Biochemist: The target is a YD repeat-containing protein from Pseudomonadota: MAEEPSGTCRYFVTYSGVKLPLRLLNELDASQLENRNTYFRGYFDDQDHLVKLQKIVYSEIEMEHRYTYQSDGRLKHAEIIDAEGEVTAMAFD

The starting binder is a nanobody, numbered sequentially along its chain: QVQLQESGGGLVQPGGSLRLSCAASGSISSFDALGWYRQDPGKGRELVALIEGEDNKGYAGSVKGRFTISRDNAKNTVYLEMSSLKPEDTAVYYCNAGREVNPSINEEFWGQGTQVTVSS

Predicted starting complex, target first:
């Protein structure tokens, strides 16, 4: 059974940052998506932590990151899924 | 413009050890993230190990417990200590450094890569 992320799904133009999790930038509303071929989709938990991001290119997921956090808000795990579907699972202290 | 130069790759037997070094042409203390990636022919680069900030270290599950990333700010060098090497660790290893210049602009630098070959 596939798990759905709880919380809010939001849309963005791009991302920034060199640390994990990536920071999504330039939030879009639903009307701004209709003519876009490339955008980012972010799922946030009820503490406003980014738990999944997806780069969407022509309705396909080109890149996906999944994030899990410690109780103090620090990143615990990240799954990095490339365009070929290869998964790298990263663990932090 | 910061240049990164890897060294320490080579041929090693399974179970062996190597230490990779990444020498930077400038201060590494200014970077928000320092890391090692590896790449097989025909594949994308896989993140192997990462230091965020001073000492927040992350490792790919395939190398955790066998590889150690570290940094020496005085020498402007990042290291990857590799032990218990396996044939599947064979790849070109790349050093990567990144920093946020402002909320909208990042700088990211890559080395040229060093070949690691694990074969009997």

Structural biologist: All structures and binding outcomes here are computed, not measured.

Biochemist: Is the binder's Tyr59Trp variant, in CDR2, predicted to bind less well than the starting design?

Structural biologist: Yes, far weaker binding is predicted. Tyr59 makes a backbone-to-backbone hydrogen bond with target Ala91, whereas the tryptophan candidate cannot be placed reliably. The larger ring may not fit. The starting design remains the incumbent, our best so far.

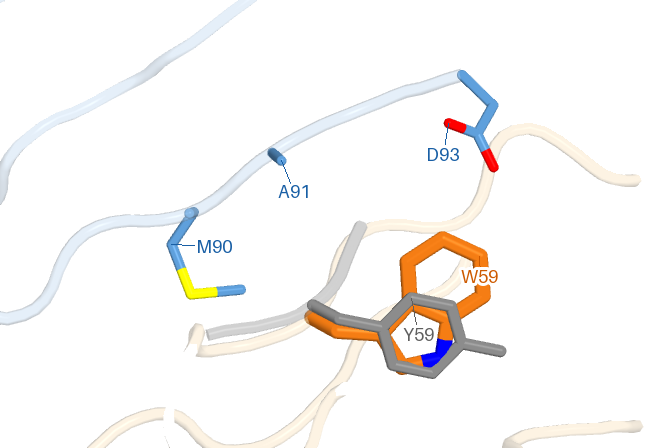
Tyr59Trp near target Met90, Ala91 and Asp93, with the old side chain gray, the new one orange and target residues blue. In every panel, a dashed line is a polar contact in that particular model; the discussion ignores those that don't recur across predictions.

Biochemist: Should Asn56Tyr, also in CDR2, be expected to bind worse than the incumbent?

Structural biologist: No, it is predicted to bind better, and becomes the incumbent. Asparagine only grazes target Phe92. Tyrosine lies against the target's Arg74, Leu75, Phe92 and Asp93, and hydrogen-bonds to Gln70 and the Leu75 backbone. A ring with a polar tip seems to suit this mixed surface, though contacts also shift elsewhere.

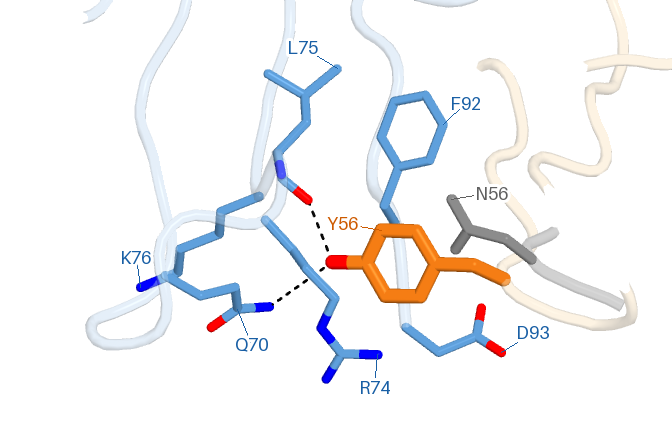
Asn56Tyr among target Gln70, Arg74, Leu75, Phe92 and Asp93.

Biochemist: Does Glu52Leu, in the same loop, hurt or help?

Structural biologist: It helps in the prediction, and is carried forward. Glutamate touches target Lys19 and Phe92 and hydrogen-bonds to the Leu20 backbone; leucine keeps only the Phe92 contact. A nonpolar neighbor for that ring may be worth more than the hydrogen bond.

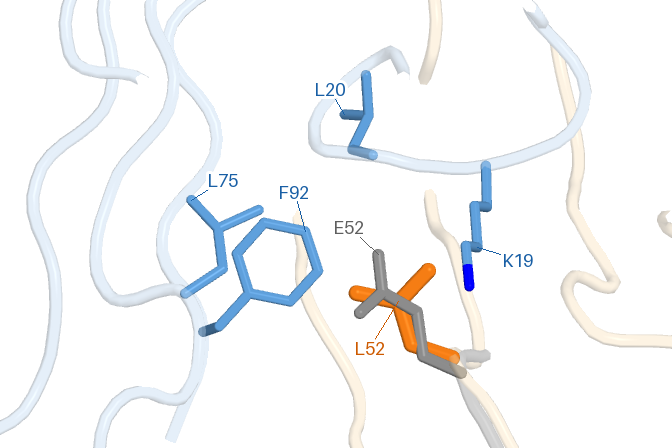
Glu52Leu beside target Lys19, Leu20 and Phe92.

Biochemist: Is weaker binding expected from Tyr56Thr together with Pro103Glu in CDR3?

Structural biologist: Yes, it is predicted to be much weaker, so the incumbent stays. Threonine retains only target Phe92 from tyrosine's network. Pro103's backbone hydrogen bond to target Arg23 also goes, with glutamate just brushing Arg23 and Leu25. Either substitution could be responsible.

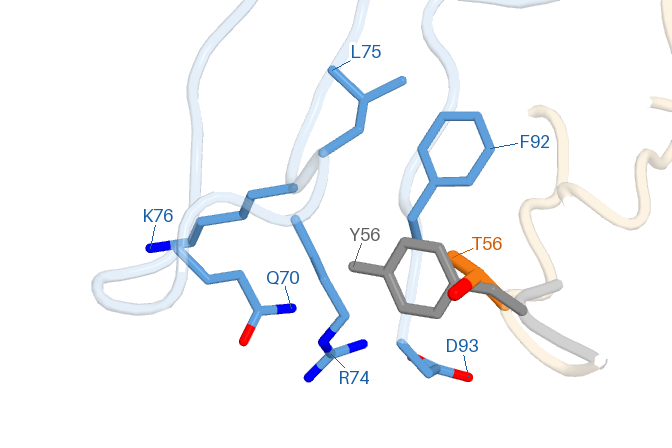
Tyr56Thr near target Gln70, Arg74, Leu75 and Phe92.

Biochemist: Should a candidate with Leu50Gly and Tyr59Asn, both in CDR2, be expected to bind worse?

Structural biologist: Yes, far worse by prediction. Leu50 rests against target Leu20 and Phe92, while glycine scarcely reaches Met90 and Phe92. Asn59 preserves the backbone bond to target Ala91. Lost hydrophobic contact is a plausible cause, but the two effects cannot be separated.

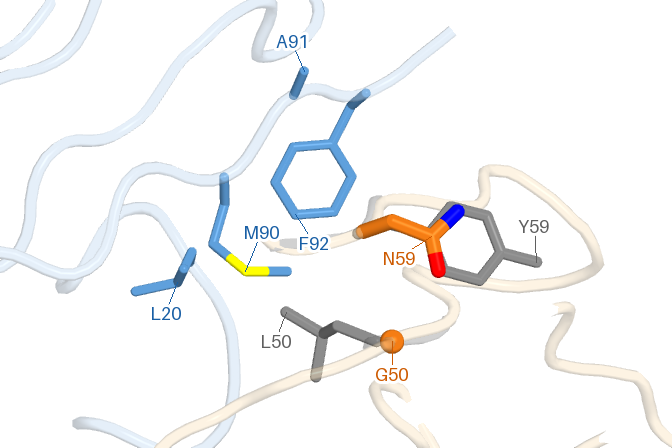
Leu50Gly and Tyr59Asn near target Leu20, Met90, Ala91 and Phe92.

Biochemist: Does Gly58Asn in CDR2 hurt or help?

Structural biologist: It is predicted to hurt badly. Gly58 lightly touches target Met90, Ala91 and Phe92, and with asparagine no dependable binding arrangement emerges. The binder's neighboring residues 57 and 59 pair with the target's backbone, so there may be little room for a side chain.

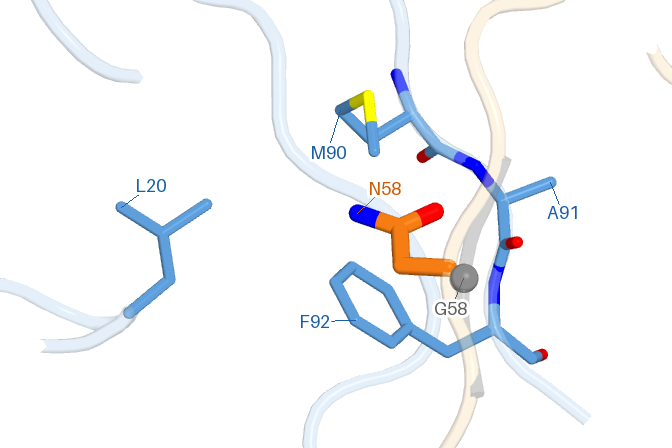
Gly58Asn, laid onto the earlier design's pose, near target Met90, Ala91 and Phe92.

Biochemist: Is Leu50Phe predicted to bind less well?

Structural biologist: Yes, far weaker binding is expected. Phenylalanine keeps leucine's contacts with target Leu20 and Phe92 and adds Lys19, so the contacts alone don't explain it. Perhaps the rigid ring fits this spot poorly.

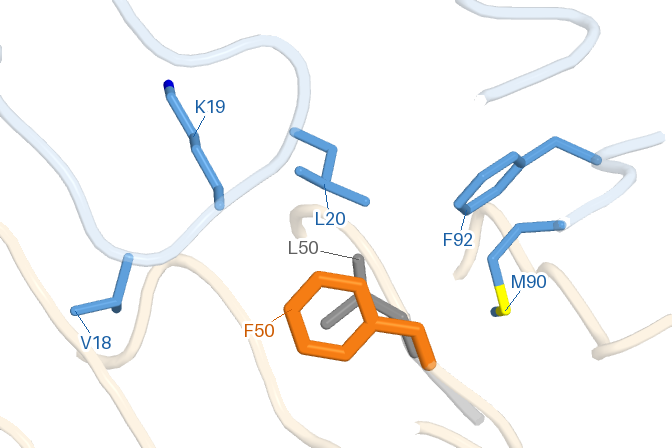
Leu50Phe beside target Lys19, Leu20 and Phe92.

Biochemist: Should Gly58Ile with Tyr59His be expected to bind worse than the incumbent?

Structural biologist: Yes, it is modelled as far worse. Glycine's close approach to the target strand and Tyr59's backbone bond to target Ala91 give way to an uncertain placement. That fits crowding at position 58, although histidine may contribute.

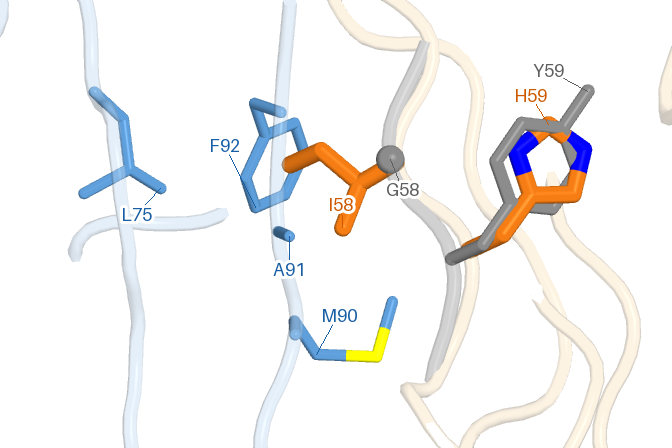
Gly58Ile and Tyr59His, laid onto the earlier design's pose, near target Met90, Ala91 and Phe92.

Biochemist: Does Tyr56Lys hurt or help?

Structural biologist: It hurts greatly in the prediction. Lysine still touches target Phe92 and Asp93 and bonds to the Leu75 backbone, but loses the Gln70 hydrogen bond and brings a positive charge close to Arg74. Repulsion probably compounds the loss of the ring.

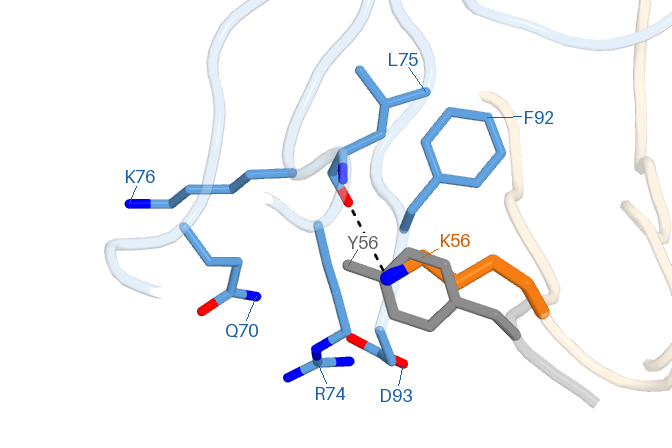
Tyr56Lys near target Arg74, Leu75, Phe92 and Asp93.

Biochemist: Would Leu52Asn be expected to bind less well?

Structural biologist: Yes, weaker binding is predicted. Asparagine keeps leucine's contact with target Phe92, adds Lys19 and Leu20, and hydrogen-bonds to the Leu20 backbone. Meanwhile, binder Tyr56 loses its bond to target Gln70. Again, a polar group seems less suitable than leucine despite touching more.

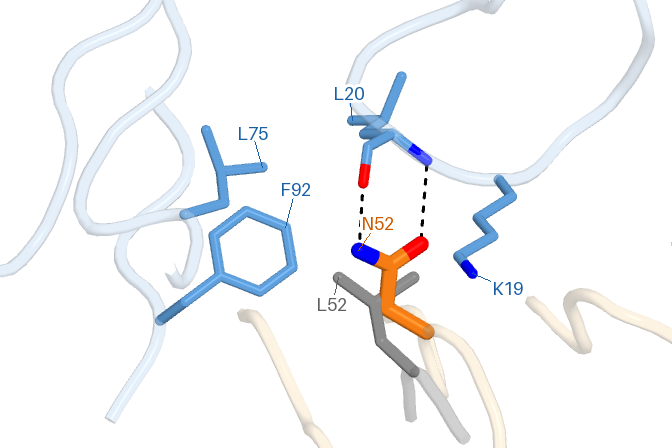
Leu52Asn beside target Lys19, Leu20 and Phe92.

Biochemist: Should Tyr56Asp be expected to bind worse?

Structural biologist: Yes, far worse, according to the prediction. Aspartate forms a salt bridge with target Arg74 but gives up the rest of tyrosine's network. Complementary charge apparently cannot replace the ring's broad coverage and hydrogen bonds.

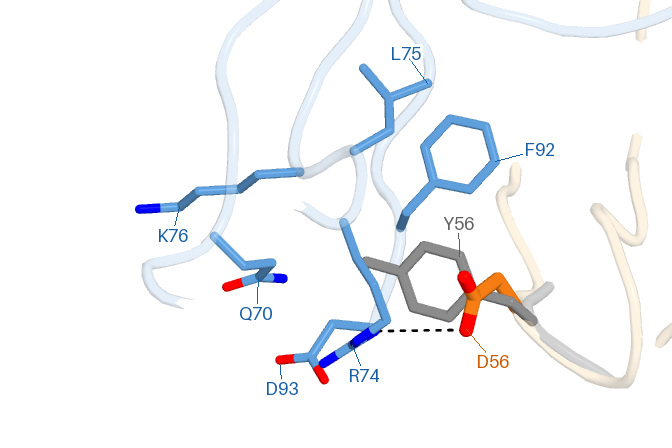
Tyr56Asp near target Gln70, Arg74, Leu75 and Phe92.

Biochemist: Do Asn106Asp and Glu108Ile, together in CDR3, hurt or help?

Structural biologist: They are predicted to help, giving a new incumbent. Like asparagine, Asp106 hydrogen-bonds to target Ser16 and touches Val18. Glu108 only skims target Gly17 and Val18, whereas isoleucine settles against Val18. That hydrophobic pairing could explain the gain, but neither substitution is tested alone.

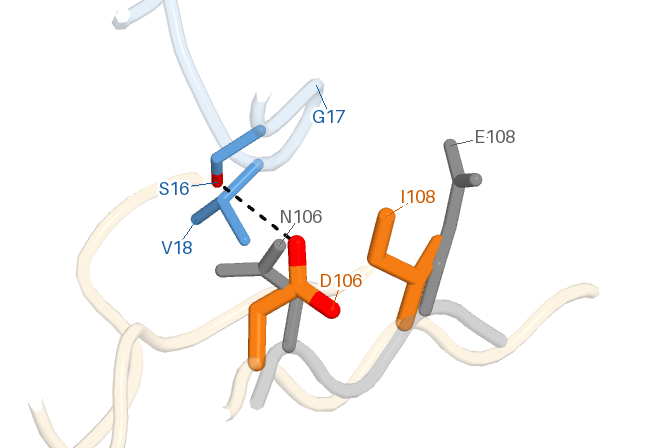
Asn106Asp and Glu108Ile beside target Ser16, Gly17 and Val18.

Biochemist: Is weaker binding predicted for Lys57Phe in CDR2 with Asp106Phe?

Structural biologist: Yes, it is expected to be much weaker. Position 57 keeps its backbone bond to target Asp93. Phe106 spreads across target Ser16 through Lys19 but cannot form aspartate's hydrogen bond to Ser16, and binder Glu100 loses its hold on Ser16 and Val18. Those losses may matter, as may removing the lysine.

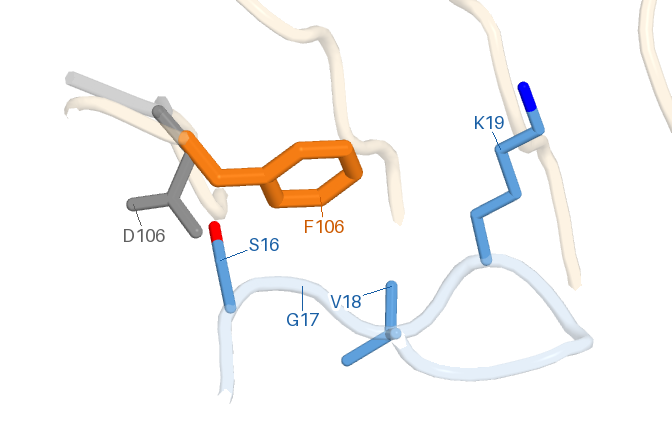
Asp106Phe against target Ser16, Gly17, Val18 and Lys19.

Biochemist: Should Leu50Phe combined with Pro103Gln be expected to bind worse?

Structural biologist: Yes, the prediction is far worse. Phe50 now leaves target Leu20 and Phe92, only brushing Val18 and Lys19, and Gln103 lacks proline's backbone bond to target Arg23. Leu50Phe already fares badly alone, so this says little about glutamine.

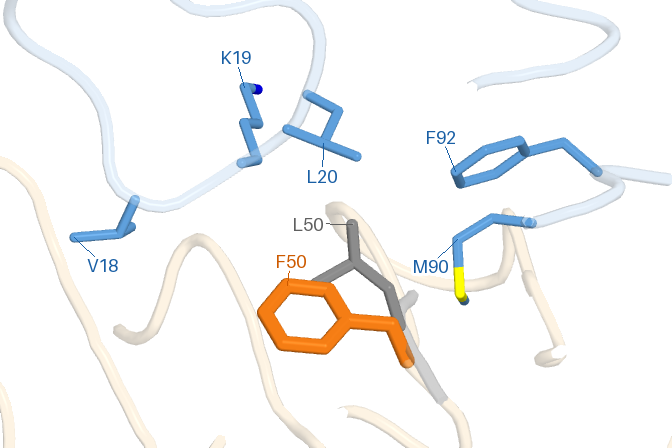
Leu50Phe near target Val18, Lys19, Leu20 and Phe92.

Biochemist: Does Tyr56Ile hurt or help?

Structural biologist: It is expected to hurt severely. Isoleucine makes only glancing contact with target Phe92 and loses the hydrogen bonds to Gln70 and Leu75. Hydrophobicity alone seems insufficient without tyrosine's reach and polar tip.

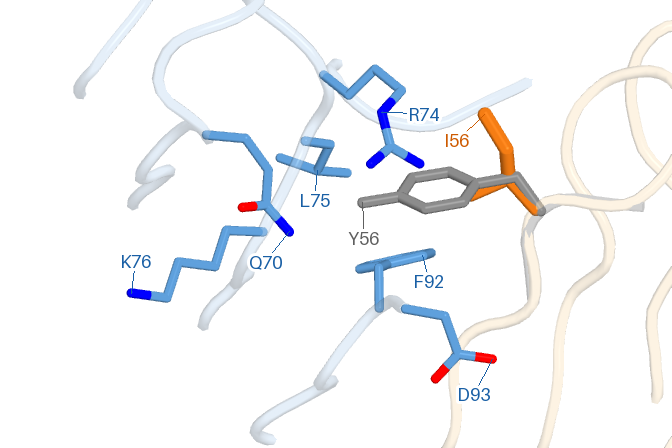
Tyr56Ile near target Gln70, Arg74, Leu75 and Phe92.

Biochemist: Would Leu52Glu with Ile108Arg be expected to bind less well?

Structural biologist: Yes, weaker binding is predicted. Glu52 stays against target Lys19 and regains the bond to Leu20's backbone, but loses leucine's Phe92 contact. Arg108 still touches target Val18 and adds a hydrogen bond to Gly17's backbone. Elsewhere, binder Tyr56 and Glu100 lose their bonds to target Gln70 and Ser16, respectively. The result agrees with the earlier preference for Leu52, leaving arginine's effect unclear.

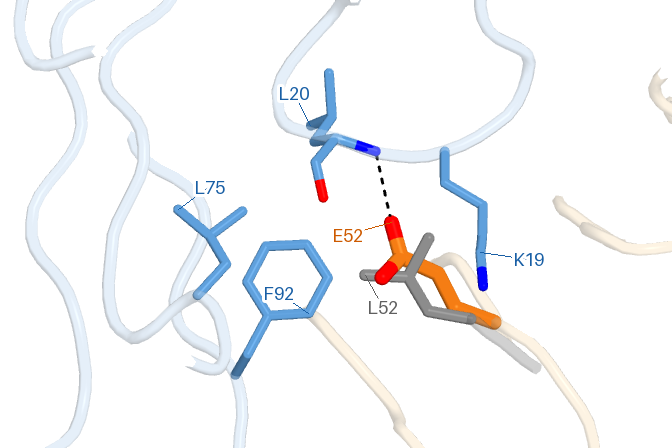
Leu52Glu beside target Lys19, Leu20 and Phe92.

Biochemist: Which design is best overall?

Structural biologist: The incumbent carrying Glu52Leu, Asn56Tyr, Asn106Asp and Glu108Ile. It is predicted to bind far better than the starting design, with a confidently modelled interface.

Its sequence is: QVQLQESGGGLVQPGGSLRLSCAASGSISSFDALGWYRQDPGKGRELVALILGEDYKGYAGSVKGRFTISRDNAKNTVYLEMSSLKPEDTAVYYCNAGREVNPSIDEIFWGQGTQVTVSS

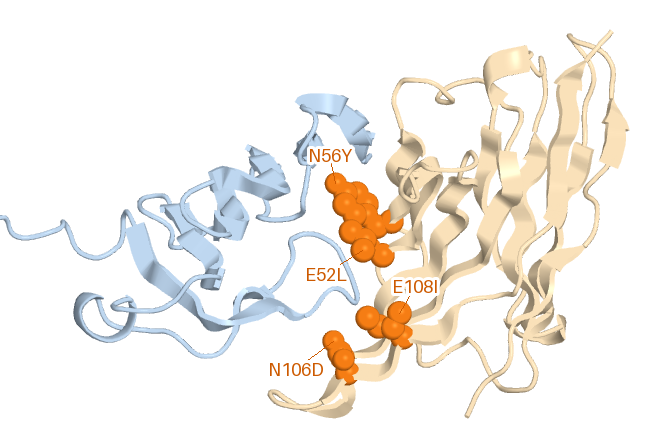
The whole final complex, with the target pale blue, the binder pale orange and side chains that differ from the start as orange spheres.

Biochemist: What does this target want from a binder?

Structural biologist: The predictions favor close backbone pairing, with binder Lys57, Tyr59 and Gly61 bonding to target Asp93, Ala91 and Ala89, respectively. Along that stretch, they favor keeping glycine at 58 and tyrosine at 59. The binder's framework adds Leu47 against target Met90 and a salt bridge from Lys64 to target Asp93.

Around target Phe92, they favor leucines at binder positions 50 and 52, and tyrosine at 56, which combines broad contact with hydrogen bonds to target Gln70 and Leu75. In CDR3, the favored design pairs Asp106, bonded to target Ser16, with nonpolar Ile108 against target Val18, while Glu100 and Pro103 hold target Arg23.

They disfavor a side chain at 58, tryptophan at 59, phenylalanine at 50, polar residues at 52, and charged or aliphatic replacements for Tyr56. At this site, an extra hydrogen bond or salt bridge does not appear to compensate for losing a well-fitting side chain.